Target, the K Homology domain-containing protein from DPANN group: MQQKYLISETIKISPKRIGNLIGKQGVFKKNLEEKLNAKLTINSKEGTILCLLNDYDAYQKLNNIIIAISRGFSNKDVFLLLKPDFICSIIKLGNNKKTNIRQKSRIIGEKGKIKKSLERLCSVKISIYGKTICLIGKNKDMFLCQSAINNLLKGVKHNIALEILKKRKQEEKHNQENQ
Starting binder, a nanobody: QVQLQESGGGLVQAGGSLTLSCAVSGLTFSDLATGWFRQAPGKEREFVAAISWDGSLTYYTDSVKGRFTISRDNAKNTVFLQMNSLKPEDTAVYYCAASRVFWLNPNFLGKGFDYWGQGTQVTVSS

Predicted complex (target, then binder):
Amino acid sequence: MQQKYLISETIKISPKRIGNLIGKQGVFKKNLEEKLNAKLTINSKEGTILCLLNDYDAYQKLNNIIIAISRGFSNKDVFLLLKPDFICSIIKLGNNKKTNIRQKSRIIGEKGKIKKSLERLCSVKISIYGKTICLIGKNKDMFLCQSAINNLLKGVKHNIALEILKKRKQEEKHNQENQ
Amino acid sequence: QVQLQESGGGLVQAGGSLTLSCAVSGLTFSDLATGWFRQAPGKEREFVAAISWDGSLTYYTDSVKGRFTISRDNAKNTVFLQMNSLKPEDTAVYYCAASRVFWLNPNFLGKGFDYWGQGTQVTVSS
Repeated sequence: MQQKYLISETIKISPKRIGNLIGKQGVFKKNLEEKLNAKLTINSKEGTILCLLNDYDAYQKLNNIIIAISRGFSNKDVFLLLKPDFICSIIKLGNNKKTNIRQKSRIIGEKGKIKKSLERLCSVKISIYGKTICLIGKNKDMFLCQSAINNLLKGVKHNIALEILKKRKQEEKHNQENQ
Repeated sequence: QVQLQESGGGLVQAGGSLTLSCAVSGLTFSDLATGWFRQAPGKEREFVAAISWDGSLTYYTDSVKGRFTISRDNAKNTVFLQMNSLKPEDTAVYYCAASRVFWLNPNFLGKGFDYWGQGTQVTVSS
């Protein structure tokens, strides 16, 4: 008859990204509802999602997944946010068109090579969409990746920024082993 | 050069209200996430609230949910903290903070802020 849900919240989603949330033949939305024990009612016209859940931790994960999808992540990548210790952060890029293009170019690199290197070296997923860079990963991996991105945005040459990143990663590993 | 200047602190009776303001200059404010932290005597600085650059995302520490509201006015380069139903436990120096990075987990927000104000004292008497 009537389903009982303790939590009833509305989340905004970019209308352009609703298709990604639903997924092919509705499969992604269904999978998300099952994993979080949730009911999602999408209003495509308003760009809103009515979310019914029983668990506040599940709601936080759902909210982060919806935000990540809105910031350009694929369905596969956002499922990482269901795992323990995976977090998300968003880095604002410039609003000025010329600045935004330059910043994106520096992080993507030729044929995506810099973005791919950052993802591999840091074990993070990176989405560059609109005026943001969104990251998904474990907490310390995220701090390392964010530091490298900051260096690249400041104009540090790609090879130097990646070398600094490799050194910091190695130093972190040695510190953990010596404890 | 980024500068953050808090104002609006003071002495207030328990159950009362205060509005804190933080004026931000030196960078494009609309590119900055902002937040409020507090530090009581003898305690570590703790996260209070944060708001994304366009105001679309907010987080609060559990002890202030329902009582405090963070907001921003990008035309005035200002972030606000409306504090209602104040308790003696809210007594602290309140700090404004800013960053171009916004963490979607409050446990990490304190580590992600690059720019800090000098703080404003809030004292709640019983």
Every structure and every binding outcome below is computed from modelled complexes of the two chains, not measured; residues are numbered sequentially along each chain.

What happens when the nanobody's CDR3 takes the single mutation W103F?

Result: predicted binding is essentially unchanged, so the best design so far stays as it is. The binder's W103 packs against the target's I87, S89, M142 and F143. F103 keeps the first three and gives up F143. Both side chains are aromatic and greasy, which probably explains why the smaller ring serves about as well in this hydrophobic patch.

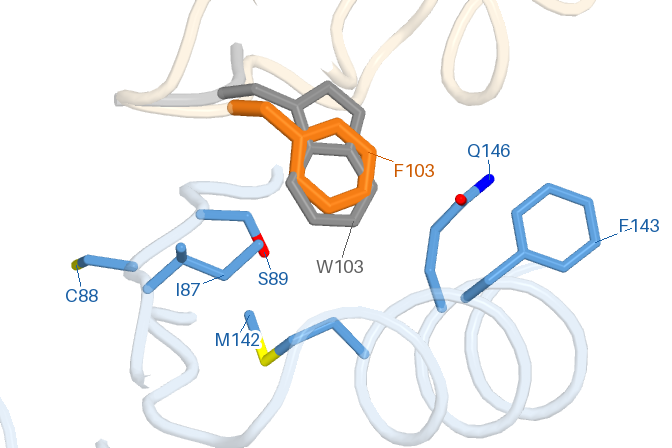
The W103F mutation beside the target's I87, S89, M142 and F143, with the old side chain in gray, the new one in orange and the target's residues in blue. In every panel, a dashed line is a polar contact in that particular model; the description keeps to bonds found in a majority of the models.

How does a mutant fare with L57P and Y59A in CDR2 and F102L in CDR3?

Result: predicted affinity falls steeply, and none of the three is kept. In the best design so far, L57 packs against the target's I67, Y59 only grazes N64, and F102 pairs backbone to backbone with I90. The mutant has no reliably predicted placement, so its contacts cannot be read. Losing the bulk of L57 and Y59 may contribute, but the three mutations cannot be separated.

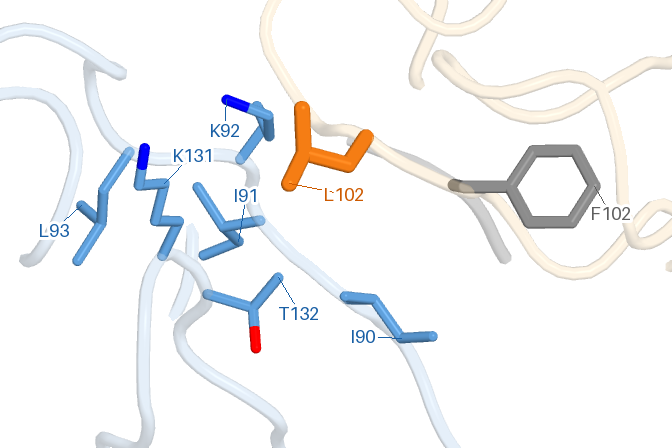
The F102L mutation, laid onto the earlier design's pose, near the target's I90, I91 and K92.

What if D31T in CDR1 is combined with S56G and L57S in CDR2?

Result: this mutant comes out far behind in the prediction, and the best design so far is retained. D31 forms a salt bridge with the target's K92 and packs against it; L57 covers I67; S56 has no steady contact. The model gives no trustworthy pose for the mutant. T31 is uncharged and cannot form that salt bridge, a likely part of the loss, while S57 is smaller and more polar than leucine.

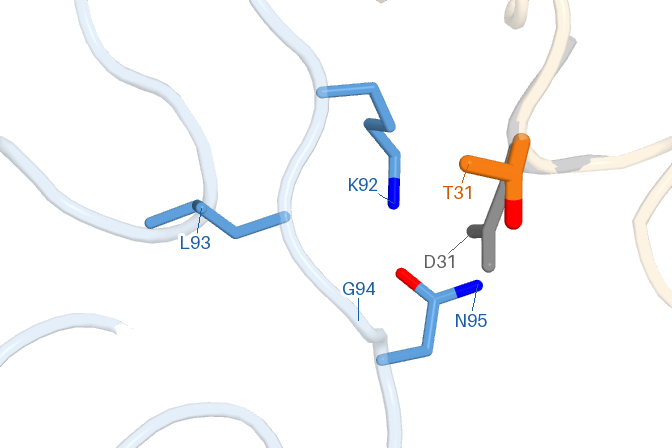
The D31T mutation, laid onto the earlier design's pose, with the target's K92, L93, G94 and N95.

Can the binder accept S30D in CDR1 along with L104T and P106I in CDR3?

Result: predicted affinity decreases, plainly though not drastically, and the mutations are dropped. L104 packs on the target's N64, I67, C88 and I90, and its backbone bonds with N64 and C88. T104 keeps the backbone pairing with C88 and adds side-chain hydrogen bonds to N64 and to the backbone of C88, but packs only on I67 and I90. The lost greasy contact probably outweighs the new polar ones. D30 still lightly touches K92 and N95, as S30 does, and I106 loses a slight contact with Q60.

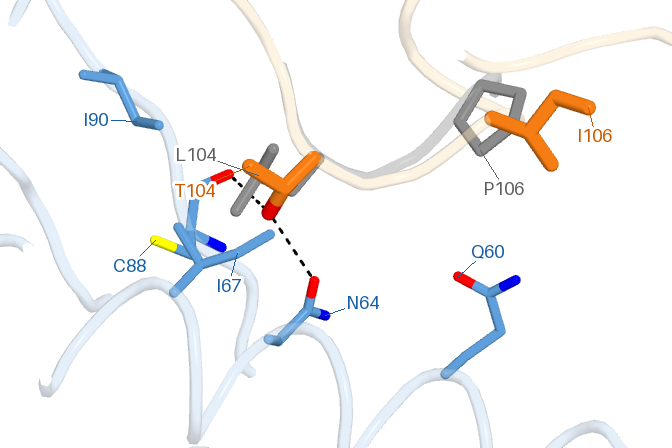
The L104T and P106I mutations near the target's Q60, N64, I67, C88 and I90.

What do Y59F in CDR2 and R100Y and F108W in CDR3 do together?

Result: predicted binding is greatly reduced, so the best design so far holds its place. R100 pairs with the target's K92 through its backbone, and its side chain also bonds to the backbone of K92. Y100 has neither bond and merely brushes I90, I91 and K92. W108 keeps I87 and N139 but loses F143, while F59 loses the faint touch on N64. The missing hydrogen bonds of R100 are a plausible main cause, though not an isolated one.

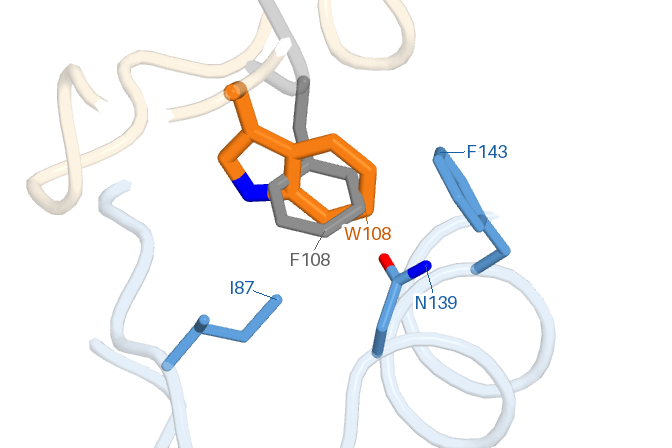
The F108W mutation facing the target's I87, N139 and F143.

Does the interface tolerate L57G in CDR2 with V101I and F108L in CDR3?

Result: the combination is predicted to diminish binding severely, and it is not carried forward. L57 packs on the target's I67, V101 on I91 and Q146, and F108 on I87, N139 and F143. No dependable pose emerges for the mutant. G57 has no side chain to cover I67, and L108 is not aromatic; either change could hurt, as could the bulkier I101.

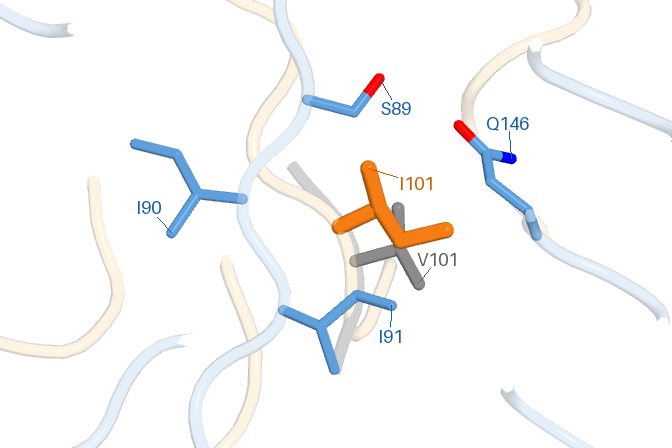
The V101I mutation near the target's S89, I90, I91 and Q146.

What becomes of a mutant with three CDR3 mutations, F102Q, L104Y and F108L?

Result: it falls far behind the best design so far in predicted affinity, and nothing is adopted. F102 offers the target's I90 a backbone pairing, L104 fills the space among N64, I67, C88 and I90, and F108 lies against I87, N139 and F143. With the mutations, the modelled placement is too uncertain to interpret. Y104 is larger and more polar than leucine, so it may suit that greasy site poorly.

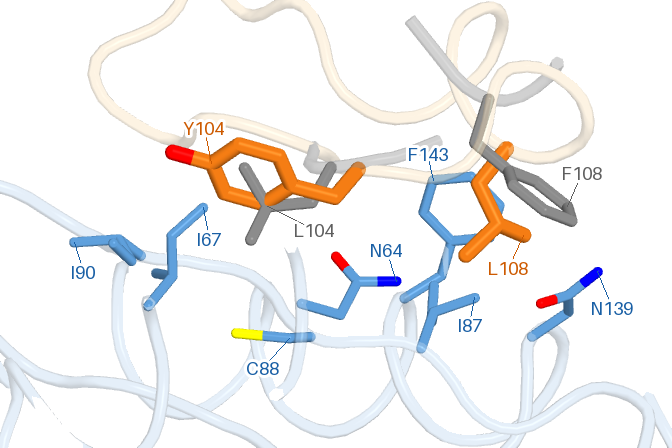
The L104Y and F108L mutations with the target's N64, I67, I87, C88, I90, N139 and F143.

How does binding respond to W53I and Y59I in CDR2 plus F102N in CDR3?

Result: predicted affinity drops by a large margin, leaving the best design so far in place. W53 packs on the target's I90 and K92, Y59 lightly meets N64, and F102 pairs with I90 through its backbone. None of these contacts can be followed into the mutant, whose pose is unreliable. I53 lacks the broad aromatic face of tryptophan, which is one possible reason among three mutations.

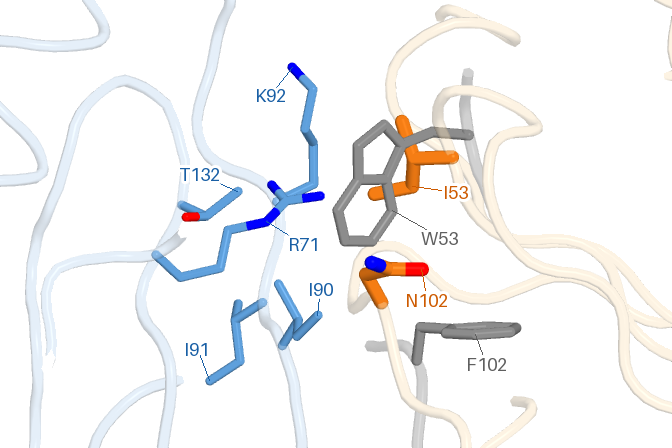
The W53I and F102N mutations, laid onto the earlier design's pose, near the target's R71, I90, I91, K92 and T132.

What is the effect of Y59N in CDR2 with R100I and L104Y in CDR3?

Result: predicted binding is much reduced, and the mutant is set aside. R100 bonds to the backbone of the target's K92 with its side chain and also pairs backbone to backbone; L104 packs on N64, I67, C88 and I90; Y59 has only a marginal contact with N64. The new complex is not predicted with confidence. I100 has no polar group in its side chain to replace the arginine's hydrogen bond, a probable handicap.

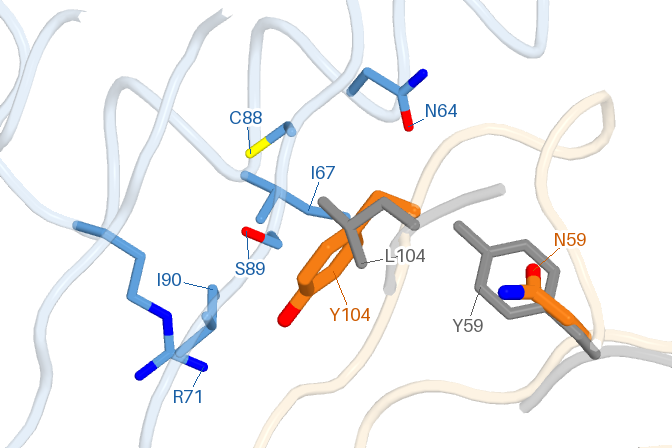
The L104Y and Y59N mutations near the target's N64, I67, R71, C88, S89 and I90.

Do the more conservative mutations D31E in CDR1, W53Y in CDR2 and F102W in CDR3 preserve binding?

Result: the mutant comes out far behind in the prediction, so D31, W53 and F102 all remain. D31 pairs its charge with the target's K92, W53 covers I90 and K92, and F102 uses its backbone to hold I90. No firm pose is available to show what replaces these contacts. E31 keeps the negative charge and Y53 stays aromatic, so a difference in size may matter, but the trial cannot say at which position.

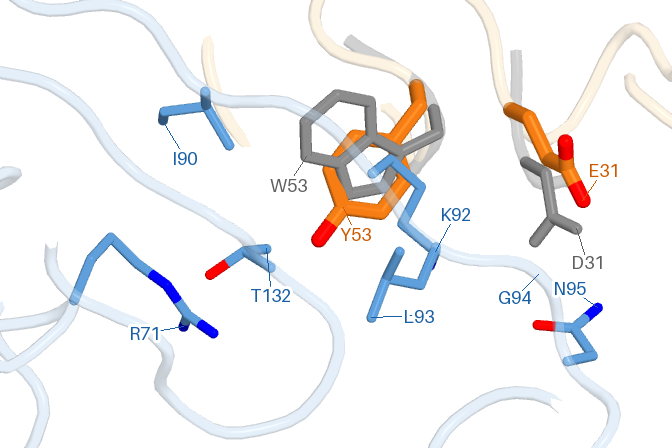
The D31E and W53Y mutations with the target's R71, I90, K92, L93, G94, N95 and T132.

What if S30W in CDR1 joins V101Q and F102Y in CDR3?

Result: predicted affinity again falls heavily, and the best design so far is unaltered. S30 scarcely contacts the target's K92 and N95, V101 packs on I91 and Q146, and F102 makes its backbone pairing with I90. The mutant's position on the target is unresolved. Q101 is longer and more polar than valine, and W30 is far bulkier than serine; either could disturb the fit, but neither is tested alone.

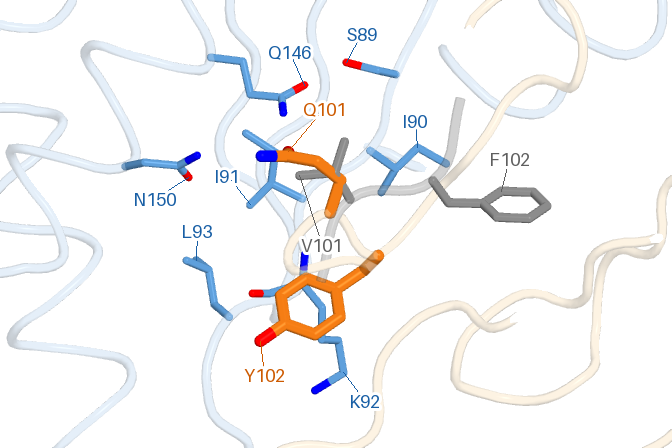
The F102Y and V101Q mutations, laid onto the earlier design's pose, near the target's S89, I90, I91, K92, Q146 and N150.

How does the binder perform with D31S in CDR1, L57V in CDR2 and F102W in CDR3?

Result: binding is predicted to be far weaker, so these mutations go no further. This time the contacts are readable. S31 still packs on the target's K92 but without the salt bridge, and V57 only skims I67. W102 preserves the backbone pairing with I90, and W103 gains contact with Q146, yet R100 loses its backbone pairing with K92. The missing charge at position 31 likely costs binding, since K92 is positively charged.

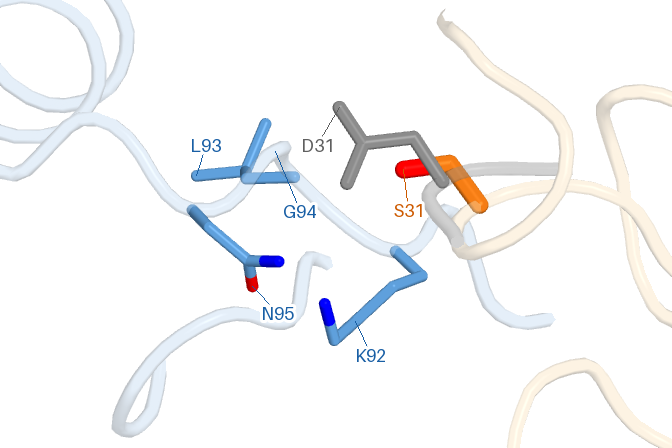
The D31S mutation beside the target's K92, L93, G94 and N95.

What does the CDR3 combination W103Y, F108Y and K111F do?

Result: predicted affinity rises, and all three mutations enter the best design so far. Y103 keeps the target's I87, S89 and M142 and adds a hydrogen bond to Q146, while its packing on F143 is lost. Y108 stays on I87 and N139 but also gives up F143. F111 packs on F143, as K111 does. A likely benefit is that Y103 combines an aromatic ring with a polar group, while F111 offers F143 a greasy partner; their shares are not separated.

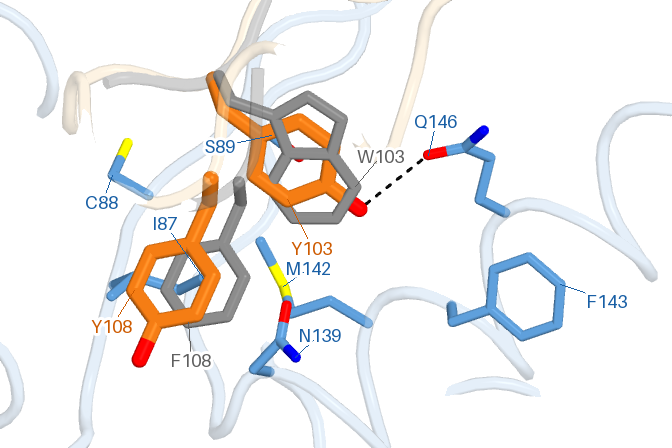
The W103Y and F108Y mutations facing the target's I87, C88, S89, N139, M142, F143 and Q146.

Starting from that updated design, what follows from D31S in CDR1 with N105K and F111V in CDR3?

Result: the mutant ranks far lower in predicted affinity, and the best design so far keeps D31, N105 and F111. S31 loses the salt bridge and is left with slight contacts to the target's K92, L93 and G94. K105 does better than N105 locally, packing on I87 and bonding to the backbone of P84, and V111 still packs on F143. The lost charge pairing at K92 again looks like a probable cause, though V111 is also smaller and not aromatic.

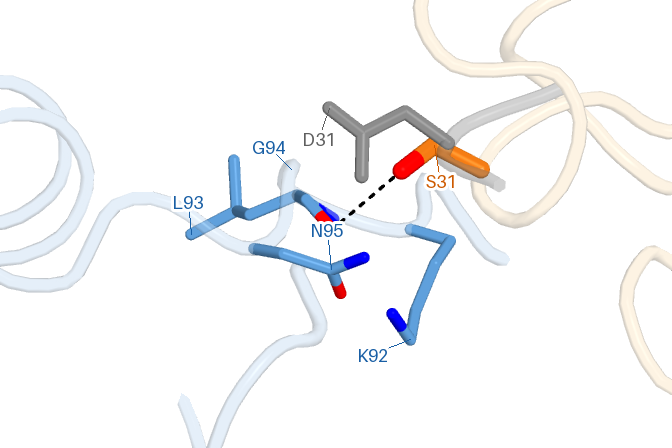
The D31S mutation, made in the updated design, near the target's K92, L93, G94 and N95.

Can charge be introduced through L104E and N105R in CDR3, with D31G in CDR1?

Result: predicted binding is sharply reduced, and none of these mutations is retained. D31 has its salt bridge with the target's K92, L104 sits against N64, I67, C88 and I90, and N105 just reaches I87. The prediction does not settle on a pose for the mutant. G31 removes a useful charge, and E104 puts one among largely greasy neighbors; both are plausible liabilities.

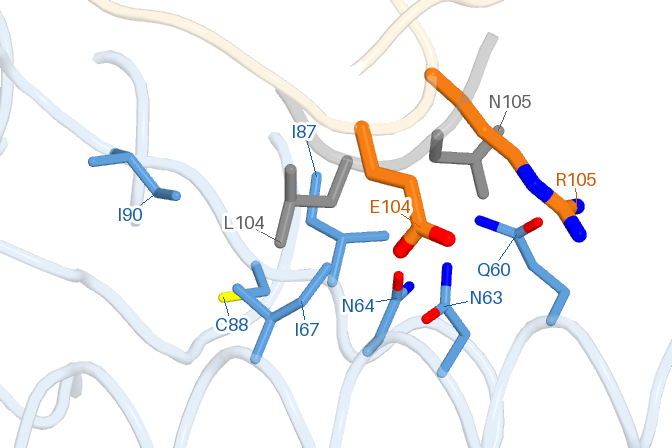
The L104E and N105R mutations, laid onto the earlier design's pose, with the target's Q60, N63, N64, I67, I87, C88 and I90.

What happens with L57I in CDR2 and V101T and N107R in CDR3?

Result: this mutant comes out ahead in the prediction and becomes the best design so far. T101 keeps V101's packing on the target's I91 and Q146 and adds a hydrogen bond to Q146. I57 touches I67 more lightly than L57 does, and position 107 has no steady target contact before or after. The small, partly polar T101 may therefore help, but the contribution of R107 is not explained by contacts.

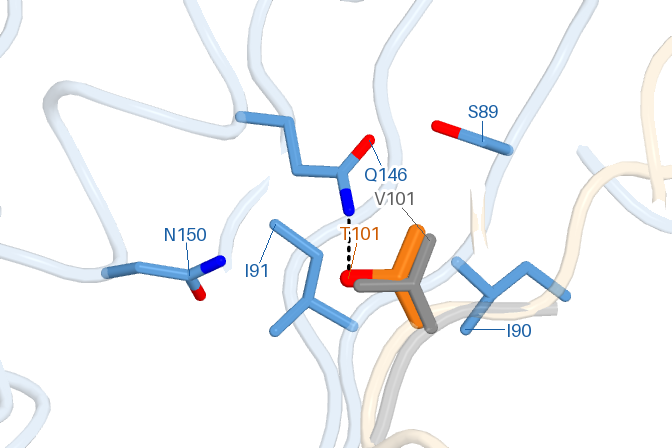
The V101T mutation near the target's S89, I90, I91, Q146 and N150.

How does the improved design respond to W53Q in CDR2 with Y103S and Y108L in CDR3?

Result: predicted affinity collapses relative to the best design so far, which is left untouched. W53 packs on the target's I90 and K92; Y103 packs on I87, S89, M142, F143 and Q146 and bonds to Q146; Y108 covers I87, N139 and F143. The mutant yields no pose worth reading. All three mutations remove an aromatic ring, which probably strips away much of the packing, though the loss cannot be divided among them.

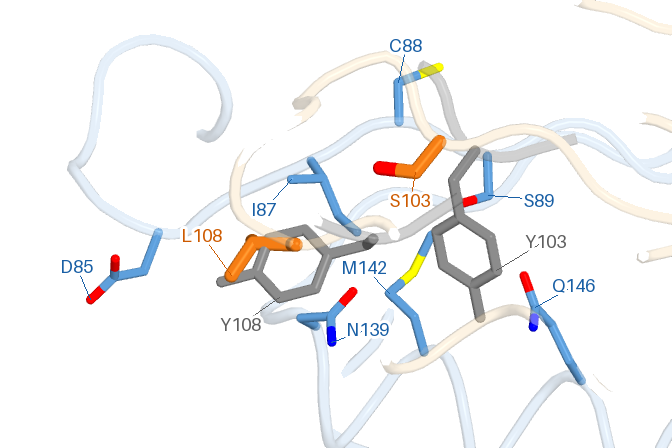
The Y103S and Y108L mutations with the target's D85, I87, C88, S89, N139, M142 and Q146.

What does S99G, a single mutation near the beginning of CDR3, change?

Result: S99G is predicted to boost binding and is carried forward. Neither S99 nor G99 has a steady contact with the target. Elsewhere, the backbone of F111 gains a hydrogen bond to the target's Q146, while T101 and the backbone of G112 lose theirs to the same residue. This exchange does not clearly account for the gain. Because the mutation is tested alone, the predicted benefit belongs to it even though its cause remains open.

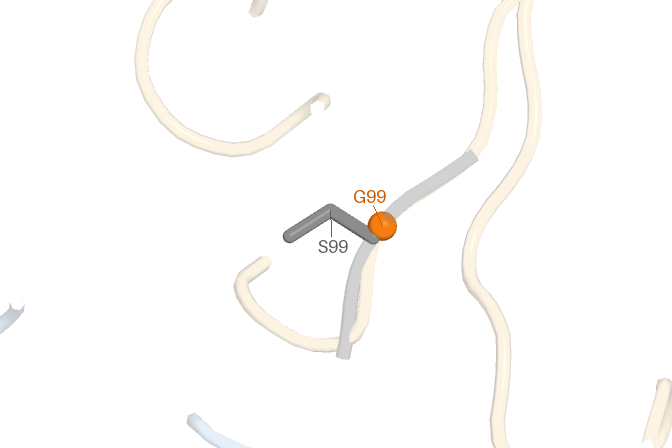
The S99G mutation, with no target residue close enough to be drawn.

Which design is the overall best?

Result: it is the one carrying L57I, S99G, V101T, W103Y, N107R, F108Y and K111F, and its predicted affinity is far higher than the starting nanobody's.
Final binder: QVQLQESGGGLVQAGGSLTLSCAVSGLTFSDLATGWFRQAPGKEREFVAAISWDGSITYYTDSVKGRFTISRDNAKNTVFLQMNSLKPEDTAVYYCAAGRTFYLNPRYLGFGFDYWGQGTQVTVSS

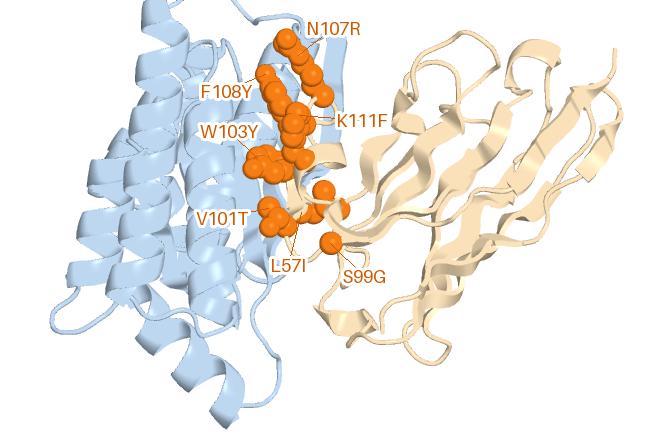
The whole final complex, with the target in pale blue, the binder in pale orange and the side chains that differ from the start shown as orange spheres.

What does this target want from a binder?

Result: the predictions favor a CDR3 that lies along the target's I87 to K92 strand, with support from CDR1 and CDR2. At position 31, they favor keeping aspartate opposite K92; T, S, G and even E all occur in losing mutants, though never alone. R100 is worth keeping for its bonds to the backbone of K92, as both Y and I accompany large losses.

Position 104 favors leucine, a medium-sized greasy side chain among N64, I67, C88 and I90; T, Y and E all appear in weaker mutants. Positions 103 and 108 favor aromatic rings. At 103, F alone is neutral and Y belongs to a winning combination, while S appears in a losing one. At 108, Y is in that same winner, but W and L occur only in losers, so aromaticity alone is no guarantee. F111 suits F143 in the model, and T101 offers a small side chain beside I91 and Q146.

W53 is best left as it is, since I, Y and Q all coincide with losses. The same caution applies to F102, whose contact with I90 runs through its backbone, so the contacts do not show why its side chain would matter. At 57, I is compatible with a gain, whereas P, S, G and V are found only in losing mutants. G99 is favored on direct evidence, without a clear contact to explain it.

Above all, the predictions advise against giving up the charge at 31, placing polar or oversized groups at 104, or trading the aromatic rings at 53, 103 and 108 for small or non-aromatic side chains. Most of these lessons come from combined mutations, so single-mutation tests would be needed to confirm them.